A glutamate on a helix of the DUF4304 domain-containing protein from Phytoactinopolyspora alkaliphila meets all three binding loops (CDRs) of our starting nanobody. Every structure and outcome here comes from computation, not experiment.

Target: MTDGIELVDEELARELIAQGYEKTGRHASKGFGDEVTCYSFMHVSVRVVRDRGQWFFEASPTNGVDWFDADLWHACLTNETPPVEPRASAAQAHLLTNDLADLTETAQEAPMATVERLRSLRRARSQQRIGLDVGEDNS

Starting nanobody: QVQLVESGGGLVQAGGSLRLSCAASGITFSDYSMAWYRQDPGKQRALVARIHRKGATIYDDSVKGRFTISRDNAKNTVHLQMNSLKPEDTAVYYCNARNPATFVEYWGQGTQVTVSS

Here is the predicted structure of the unmutated complex.
């Protein structure tokens, strides 16, 4: 299946380089993350994970210690709640590309506050997903 | 020609309020992260509050809960609502615009805030 995900991945890579990120590695394995491509700028990291045909786009404000997906980052940057259902992988890559300069600025200026907010958003999203399942059972 | 023009400073009694405004011209305002900095005599400018292009805000701990930064992209303005003012808030306040993608940065000329006992 030739699709737009590879084009969007290439756009993200160009934007990362333009923002001063350095590619720090590309790893291929048969385990988790068939192919993992990493980029870093100071203590901010981005990874693109391709795993059995699925793509994950994540960034870390803590040099690869804590990772958060593009939906959480967008919610953090816009003061919105993340969607209960995850966006499609190509849409997440597009969001990360468009958010890249902003997430880099926020993570560099206030890395620990950024982690705290992203963790809070992730926890709230997980509770909403659980509550949605329970609510459907009760309705 | 880029201009950042601050207004709303002045003299106020402790416990009072002021609203600082900064009008920007000569930039595509929505491309800029906007901030207020303060400067005390003999010190470097220190961040008071920032509002990012997409709306997220950051506050210095000393003003959290008392100050609110906001932006109006239609009017090319950023505001700092300063409530429960203390004498320690006395400083020159500067408007700052920064493009996080290009690193271009501009400063206003500053507005004095003086809080009396």
């Amino acid at each position: 299946m030739t699709d737009g995900i590879e084009l969007v991945d290439e756009e993200l890579a160009r934007e990362l380089i333009a923002q001063g990120y350095e590619k720090t590695g590309r790893h291929a394995s048969k385990g988790f993350g068939d192919e993992v491509t990493c980029y870093s700028f100071m203590h901010v990291s981005v990874r693109v994970v391709r795993d059995r045909g699925q793509w994950f786009f994540e960034a870390s404000p803590t040099n690869g210690v804590d990772w958060f997906d593009a939906d959480l980052w967008h919610a953090c940057l816009t003061n919105e709640t993340p969607p209960v259902e995850p966006r499609a992988s190509a849409a997440q890559a597009h969001l990360l590309t468009n958010d890249l300069a902003d997430l880099t600025e926020t993570a560099q200026e206030a890395p620990m506050a950024t982690v705290e907010r992203l963790r809070s958003l992730r926890r709230a999203r997980s509770q909403q997903r659980i509550g949605l399942d329970v609510g459907e059972d009760n309705s | 020609q880029v201009q950042l023009v601050e207004s709303g400073g002045g003299l106020v009694q402790a416990g009072g309020s002021l609203r600082l405004s900064c009008a920007a011209s000569g930039i595509t305002f929505s491309d800029y992260s906007m901030a207020w900095y303060r400067q005390d005599p003999g010190k470097q400018r220190a961040l008071v509050a920032r509002i990012h292009r997409k709306g997220a805000t950051i506050y210095d701990d000393s003003v959290k809960g008392r100050f609110t930064i906001s932006r109006d992209n239609a009017k090319n303005t950023v505001h700092l609502q300063m409530n429960s003012l203390k004498p320690e808030d006395t400083a020159v306040y500067y408007c700052n615009a920064r493009n996080p993608a290009t690193f271009v940065e501009y400063w206003g000329q500053g507005t004095q805030v003086t809080v009396s006992s």

Numbering is sequential along each chain, not by an antibody scheme. That glutamate is the target's E105, flanked along its helix by D102 and E109. Each mutant is made from, and compared with, the best design so far: the baseline.

## Positions 54 and 98

The binder's K54, in CDR2, touches target L77 and forms salt bridges with D99 and D102. Its R98, in CDR3, pairs with target E105. Does K to N at position 54, with R to F at position 98, improve predicted binding?

No, it makes it far worse, and no reliable pose emerges. Losing two positive charges beside acidic residues is the likely cause, though their effects cannot be separated.

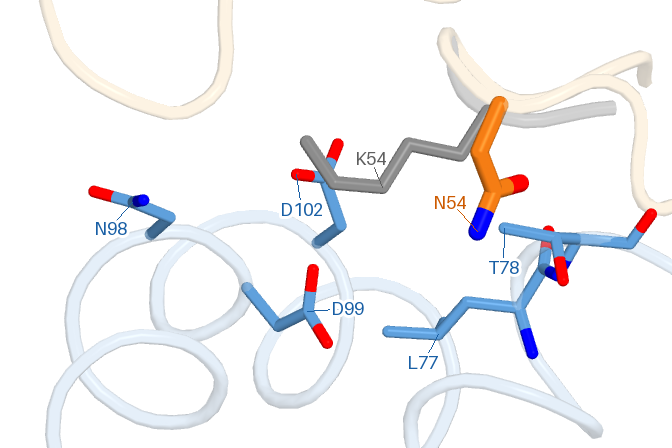
K to N at position 54, overlaid on the earlier pose, with the old side chain gray, the new one orange, and target residues including L77, D99 and D102 blue. Only one of the repeated predictions is pictured each time, with dashes for its possible hydrogen bonds; the text counts only contacts that most of the models share.

## Positions 53 and 56

In CDR2, R53 forms a salt bridge with target D102, while A56 touches target L77 and hydrogen-bonds to it, backbone to backbone. What happens with R to H at position 53 and A to R at position 56?

Predicted binding gets much weaker, and the binder cannot be placed with confidence. Shorter and mostly neutral, histidine probably loses the bridge, while arginine may crowd L77.

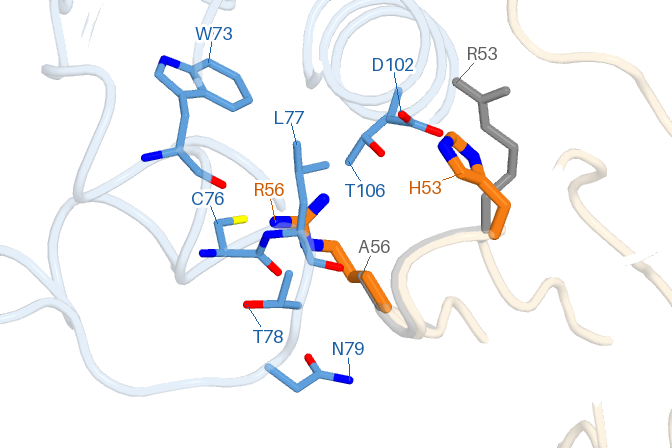
R to H at position 53 and A to R at position 56, overlaid on the earlier pose near target L77 and D102.

## Positions 98 and 103

In CDR3, R98 pairs with target E105, and F103 grazes target Q19. Might R to K at position 98, with F to R at position 103, be expected to bind more poorly?

No, it should bind better, and it becomes the baseline. K98 hardly reaches E105, but R103 hydrogen-bonds to the Q19 backbone and rests against target F41. These contacts may outweigh the lost bridge, though neither mutation is tested alone.

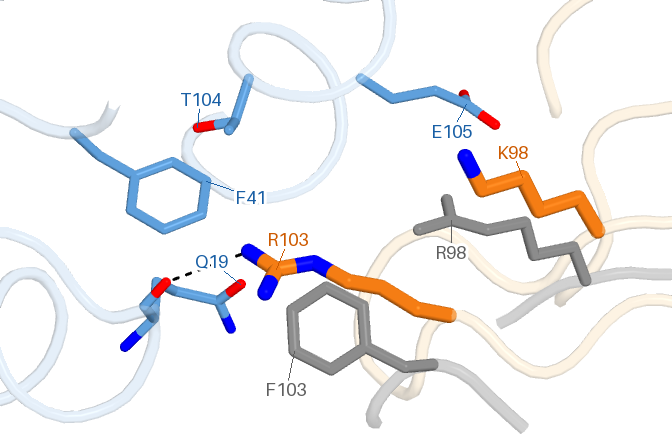
R to K at position 98 and F to R at position 103, with target Q19, F41 and E105.

## Position 56

The binder's A56 offers target L77 a backbone hydrogen bond and a methyl group. Is A to L at position 56 better, worse or the same?

Better, the model predicts, so it is carried forward. Leucine keeps the backbone bond and lies against target C76, L77, T106 and R117, probably burying surface that alanine leaves open.

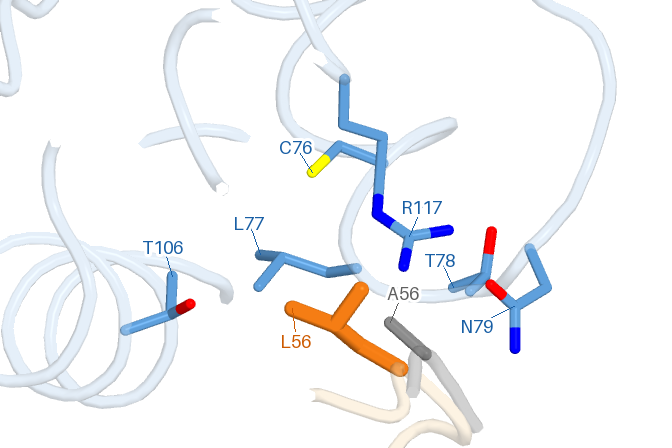
A to L at position 56, among target C76, L77, T106 and R117.

## Positions 54 and 101

The binder's K54 pairs with target D99 and D102 and hydrogen-bonds to the N98 backbone. Its A101, in CDR3, brushes the target's Q19 and A101. True or false: K to S at position 54, with A to R at position 101, would outperform the baseline?

False, it is predicted to fall far short. S54 touches target L77 and R101 touches target A101, but the pose shifts and binder L56 loses its backbone bond. As in the first mutant, losing the lysine's salt bridges may be responsible.

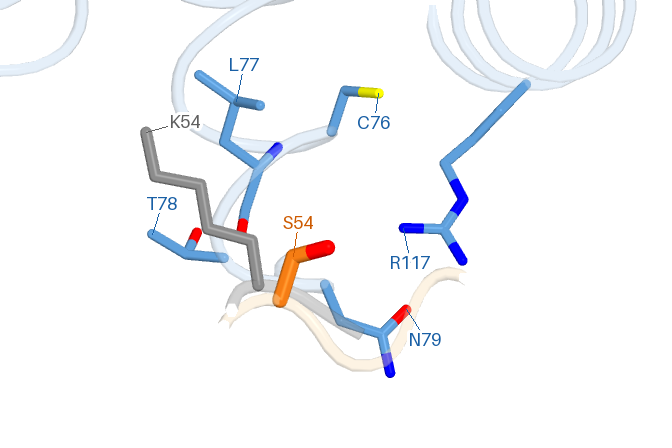
K to S at position 54, with the old binder overlaid on the new pose near target L77, T78 and N79.

## Positions 56 and 58

In CDR2, L56 nestles between target L77 and T106, and I58 touches target A110. Would L to W at position 56, with I to E at position 58, likely compromise the modelled hold?

Yes, severely, leaving no dependable pose. Tryptophan may be too bulky, glutamate may be repelled by target E109, or both.

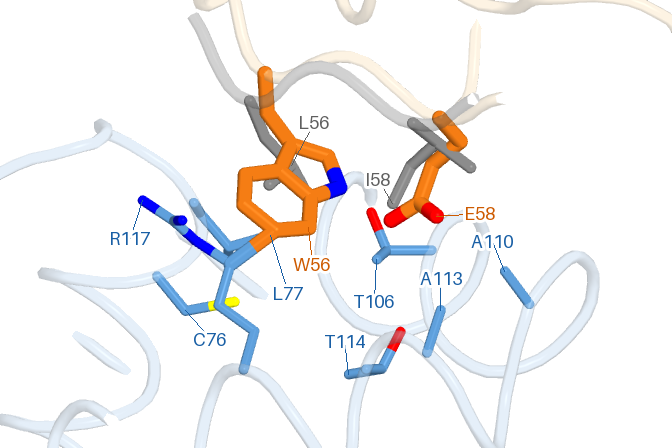
L to W at position 56 and I to E at position 58, near target L77, T106, A110 and R117.

## Position 58

The binder's I58 leans on target A110. Does I to L at position 58 make the binder stick better in the model?

No, predicted binding stays roughly where it is, and the baseline keeps isoleucine. Leucine touches target E109 as well as A110, and the two nonpolar isomers seem to serve equally well.

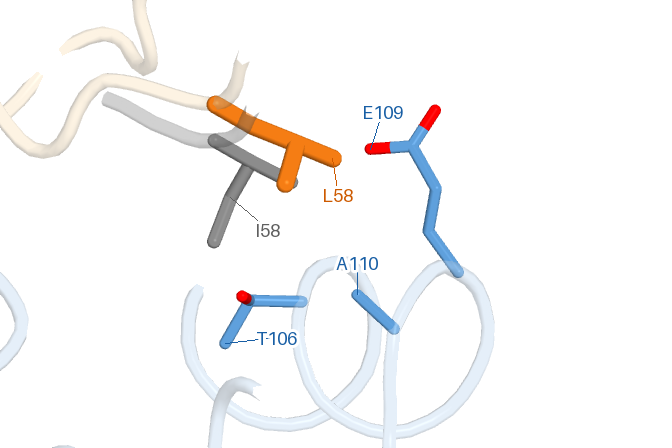
I to L at position 58, beside target T106, E109 and A110.

## Position 56 again

The binder's L56 contacts target C76, L77, T106 and R117. What happens if we go with L to K at position 56?

Predicted binding gets far weaker. Lysine keeps most of those contacts but loses R117, and binder T57 also loses its backbone hydrogen bond to that arginine. A positive charge is probably unwelcome so near R117, however acidic the wider site.

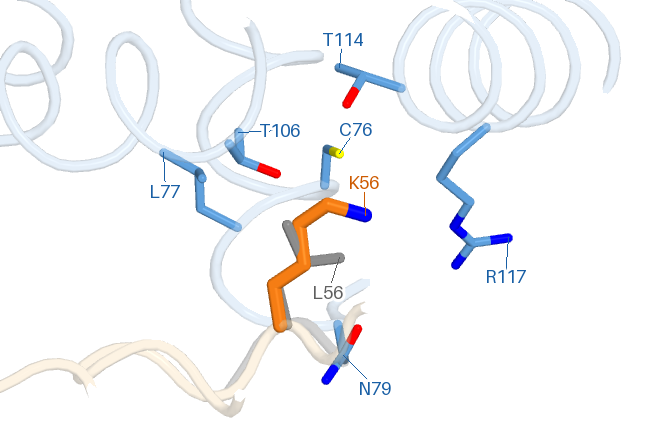
L to K at position 56, among target C76, L77, T106 and R117.

## Positions 52 and 98

In CDR2, H52 touches target E105 and T106, hydrogen-bonding to the former, which binder K98 only skims. Might H to Y at position 52, with K to R at position 98, be expected to bind more poorly?

No, better binding is expected, and both mutations join the baseline. Y52 still covers E105 and T106 but hydrogen-bonds to target E109, while the restored R98 forms salt bridges with both glutamates. Binder K54 and I58 also gain contacts. Fuller engagement of the glutamates plausibly explains the gain, with neither mutation isolated.

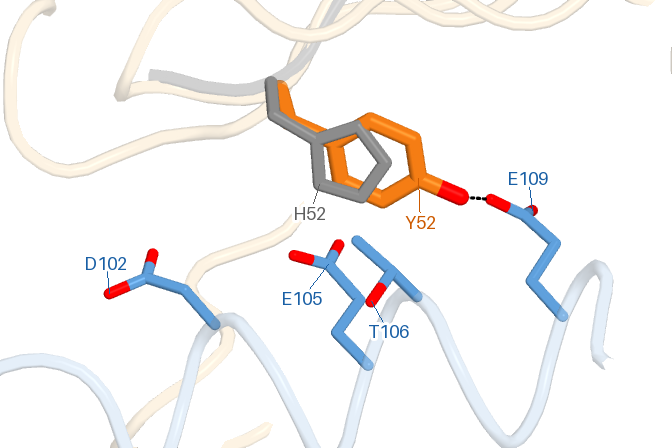
H to Y at position 52, facing target E105, T106 and E109.

## Position 53

The binder's R53 lies against target D102 in a salt bridge. Is R to Y at position 53 better, worse or the same?

Far worse, by prediction, with no trustworthy pose. This single mutation suggests that aromatic bulk cannot replace the charge pairing.

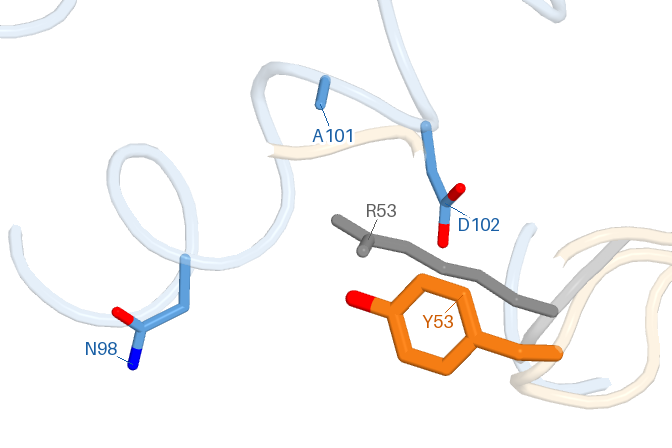
R to Y at position 53, near target N98, A101 and D102.

## Positions 52 and 53

The binder's Y52 contacts target E105, T106 and E109, and its R53 pairs with D102. True or false: Y to D at position 52, with R to H at position 53, would beat the baseline?

False, it is predicted to do much worse, and its placement is uncertain. Adding a negative charge while removing a positive one probably sets CDR2 against the acidic helix.

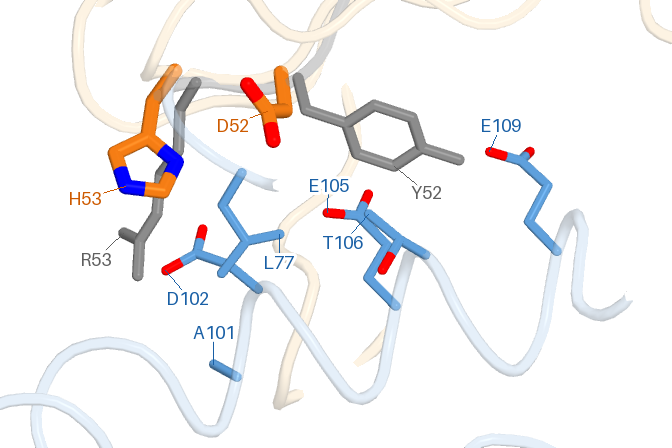
Y to D at position 52 and R to H at position 53, overlaid on the earlier pose near target D102, E105 and E109.

## Position 50

In CDR2, R50 forms a salt bridge with target E109. Would R to H at position 50 likely loosen the modelled hold?

Yes, greatly. Histidine manages a hydrogen bond to E109, but the bridge disappears, and binder L47 and I58 lose touch with that glutamate. Arginine seems to support the surrounding contacts as well as supplying charge.

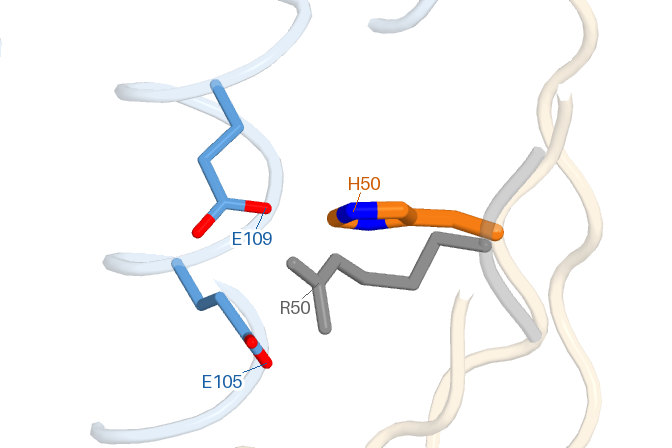
R to H at position 50, with target E105 and E109.

## Positions 52 and 101

The binder's Y52 lies across target E105 and T106, while its A101 has only fringe contacts. Does Y to D at position 52, with A to F at position 101, improve predicted binding?

No, it makes it far worse, without a convincing pose. Aspartate among the target's glutamates is again the natural suspect, though phenylalanine may contribute.

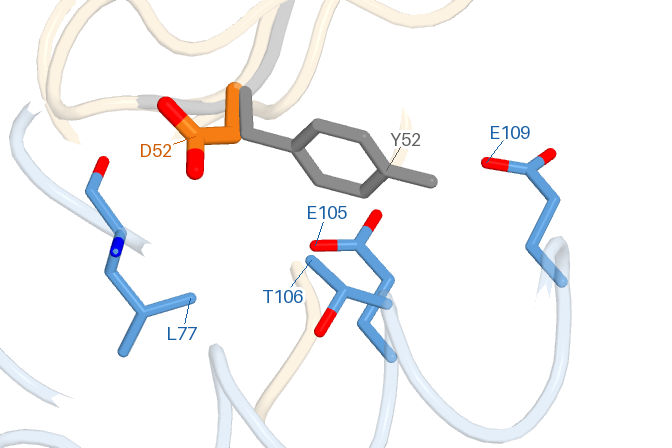
Y to D at position 52, overlaid on the earlier pose near target E105, T106 and E109.

## Positions 52 and 58

The binder's Y52 hydrogen-bonds to target E109, and its I58 touches E109 and A110. What happens with Y to N at position 52 and I to M at position 58?

Predicted binding gets weaker. N52 bonds instead to the target's L77 backbone, and M58 meets target T106. Binder R50 gains a bridge to E105, but K54 and G55 lose hydrogen bonds. The rearranged loop apparently fits less well overall.

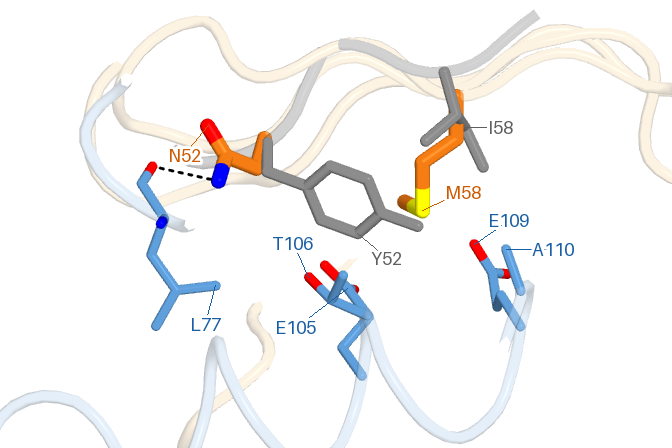
Y to N at position 52 and I to M at position 58, near target L77, T106, E109 and A110.

## Position 33

In CDR1, S33 hydrogen-bonds to target E105. Might S to H at position 33 be expected to bind more poorly?

Yes, much poorer binding is expected. Histidine only brushes target D102 and E105, and binder Y52, R98 and R103 each lose an interaction. The ring probably crowds a spot suited to a small hydroxyl-bearing side chain.

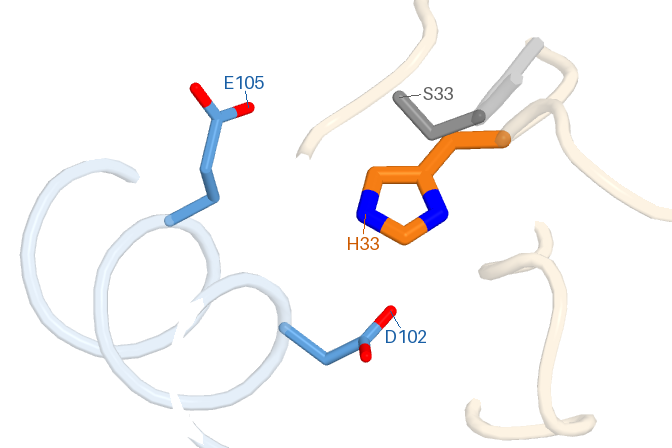
S to H at position 33, beside target D102 and E105.

## What this target wants

The best design carries H to Y at position 52, A to L at position 56 and F to R at position 103, with R98 restored. Its interface is confidently modelled, and it is predicted to bind far better than the start.

Final nanobody: QVQLVESGGGLVQAGGSLRLSCAASGITFSDYSMAWYRQDPGKQRALVARIYRKGLTIYDDSVKGRFTISRDNAKNTVHLQMNSLKPEDTAVYYCNARNPATRVEYWGQGTQVTVSS

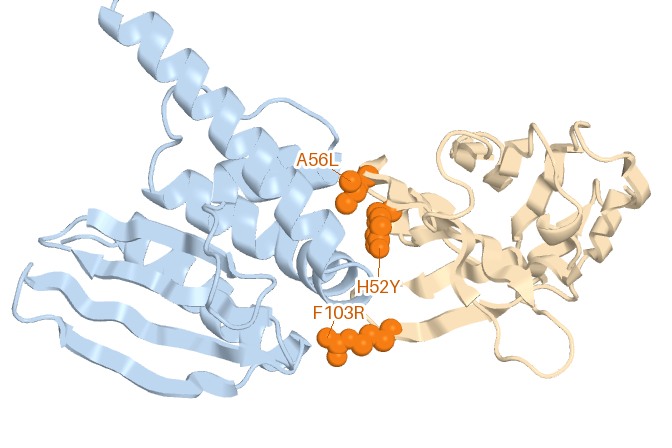
The final complex, with the target pale blue, the binder pale orange and side chains that differ from the start as orange spheres.

The predictions favor long, positive side chains facing the target's acids: binder R50 at E109, R53 at D102, K54 at D99 and D102, and R98 at E105 and E109. Among them, binder S33 supplies a compact hydrogen-bond donor and Y52 a ring with a hydroxyl, while R103 reaches target Q19 and F41. Medium-sized nonpolar residues suit the flank, with leucine at position 56 and isoleucine or leucine at 58.

The predictions argue against removing CDR2's positive charges, enlarging position 33 or putting a positive charge at 56. On the weaker evidence of paired mutations, they also discourage acids at 52 or 58 and a very bulky ring at 56.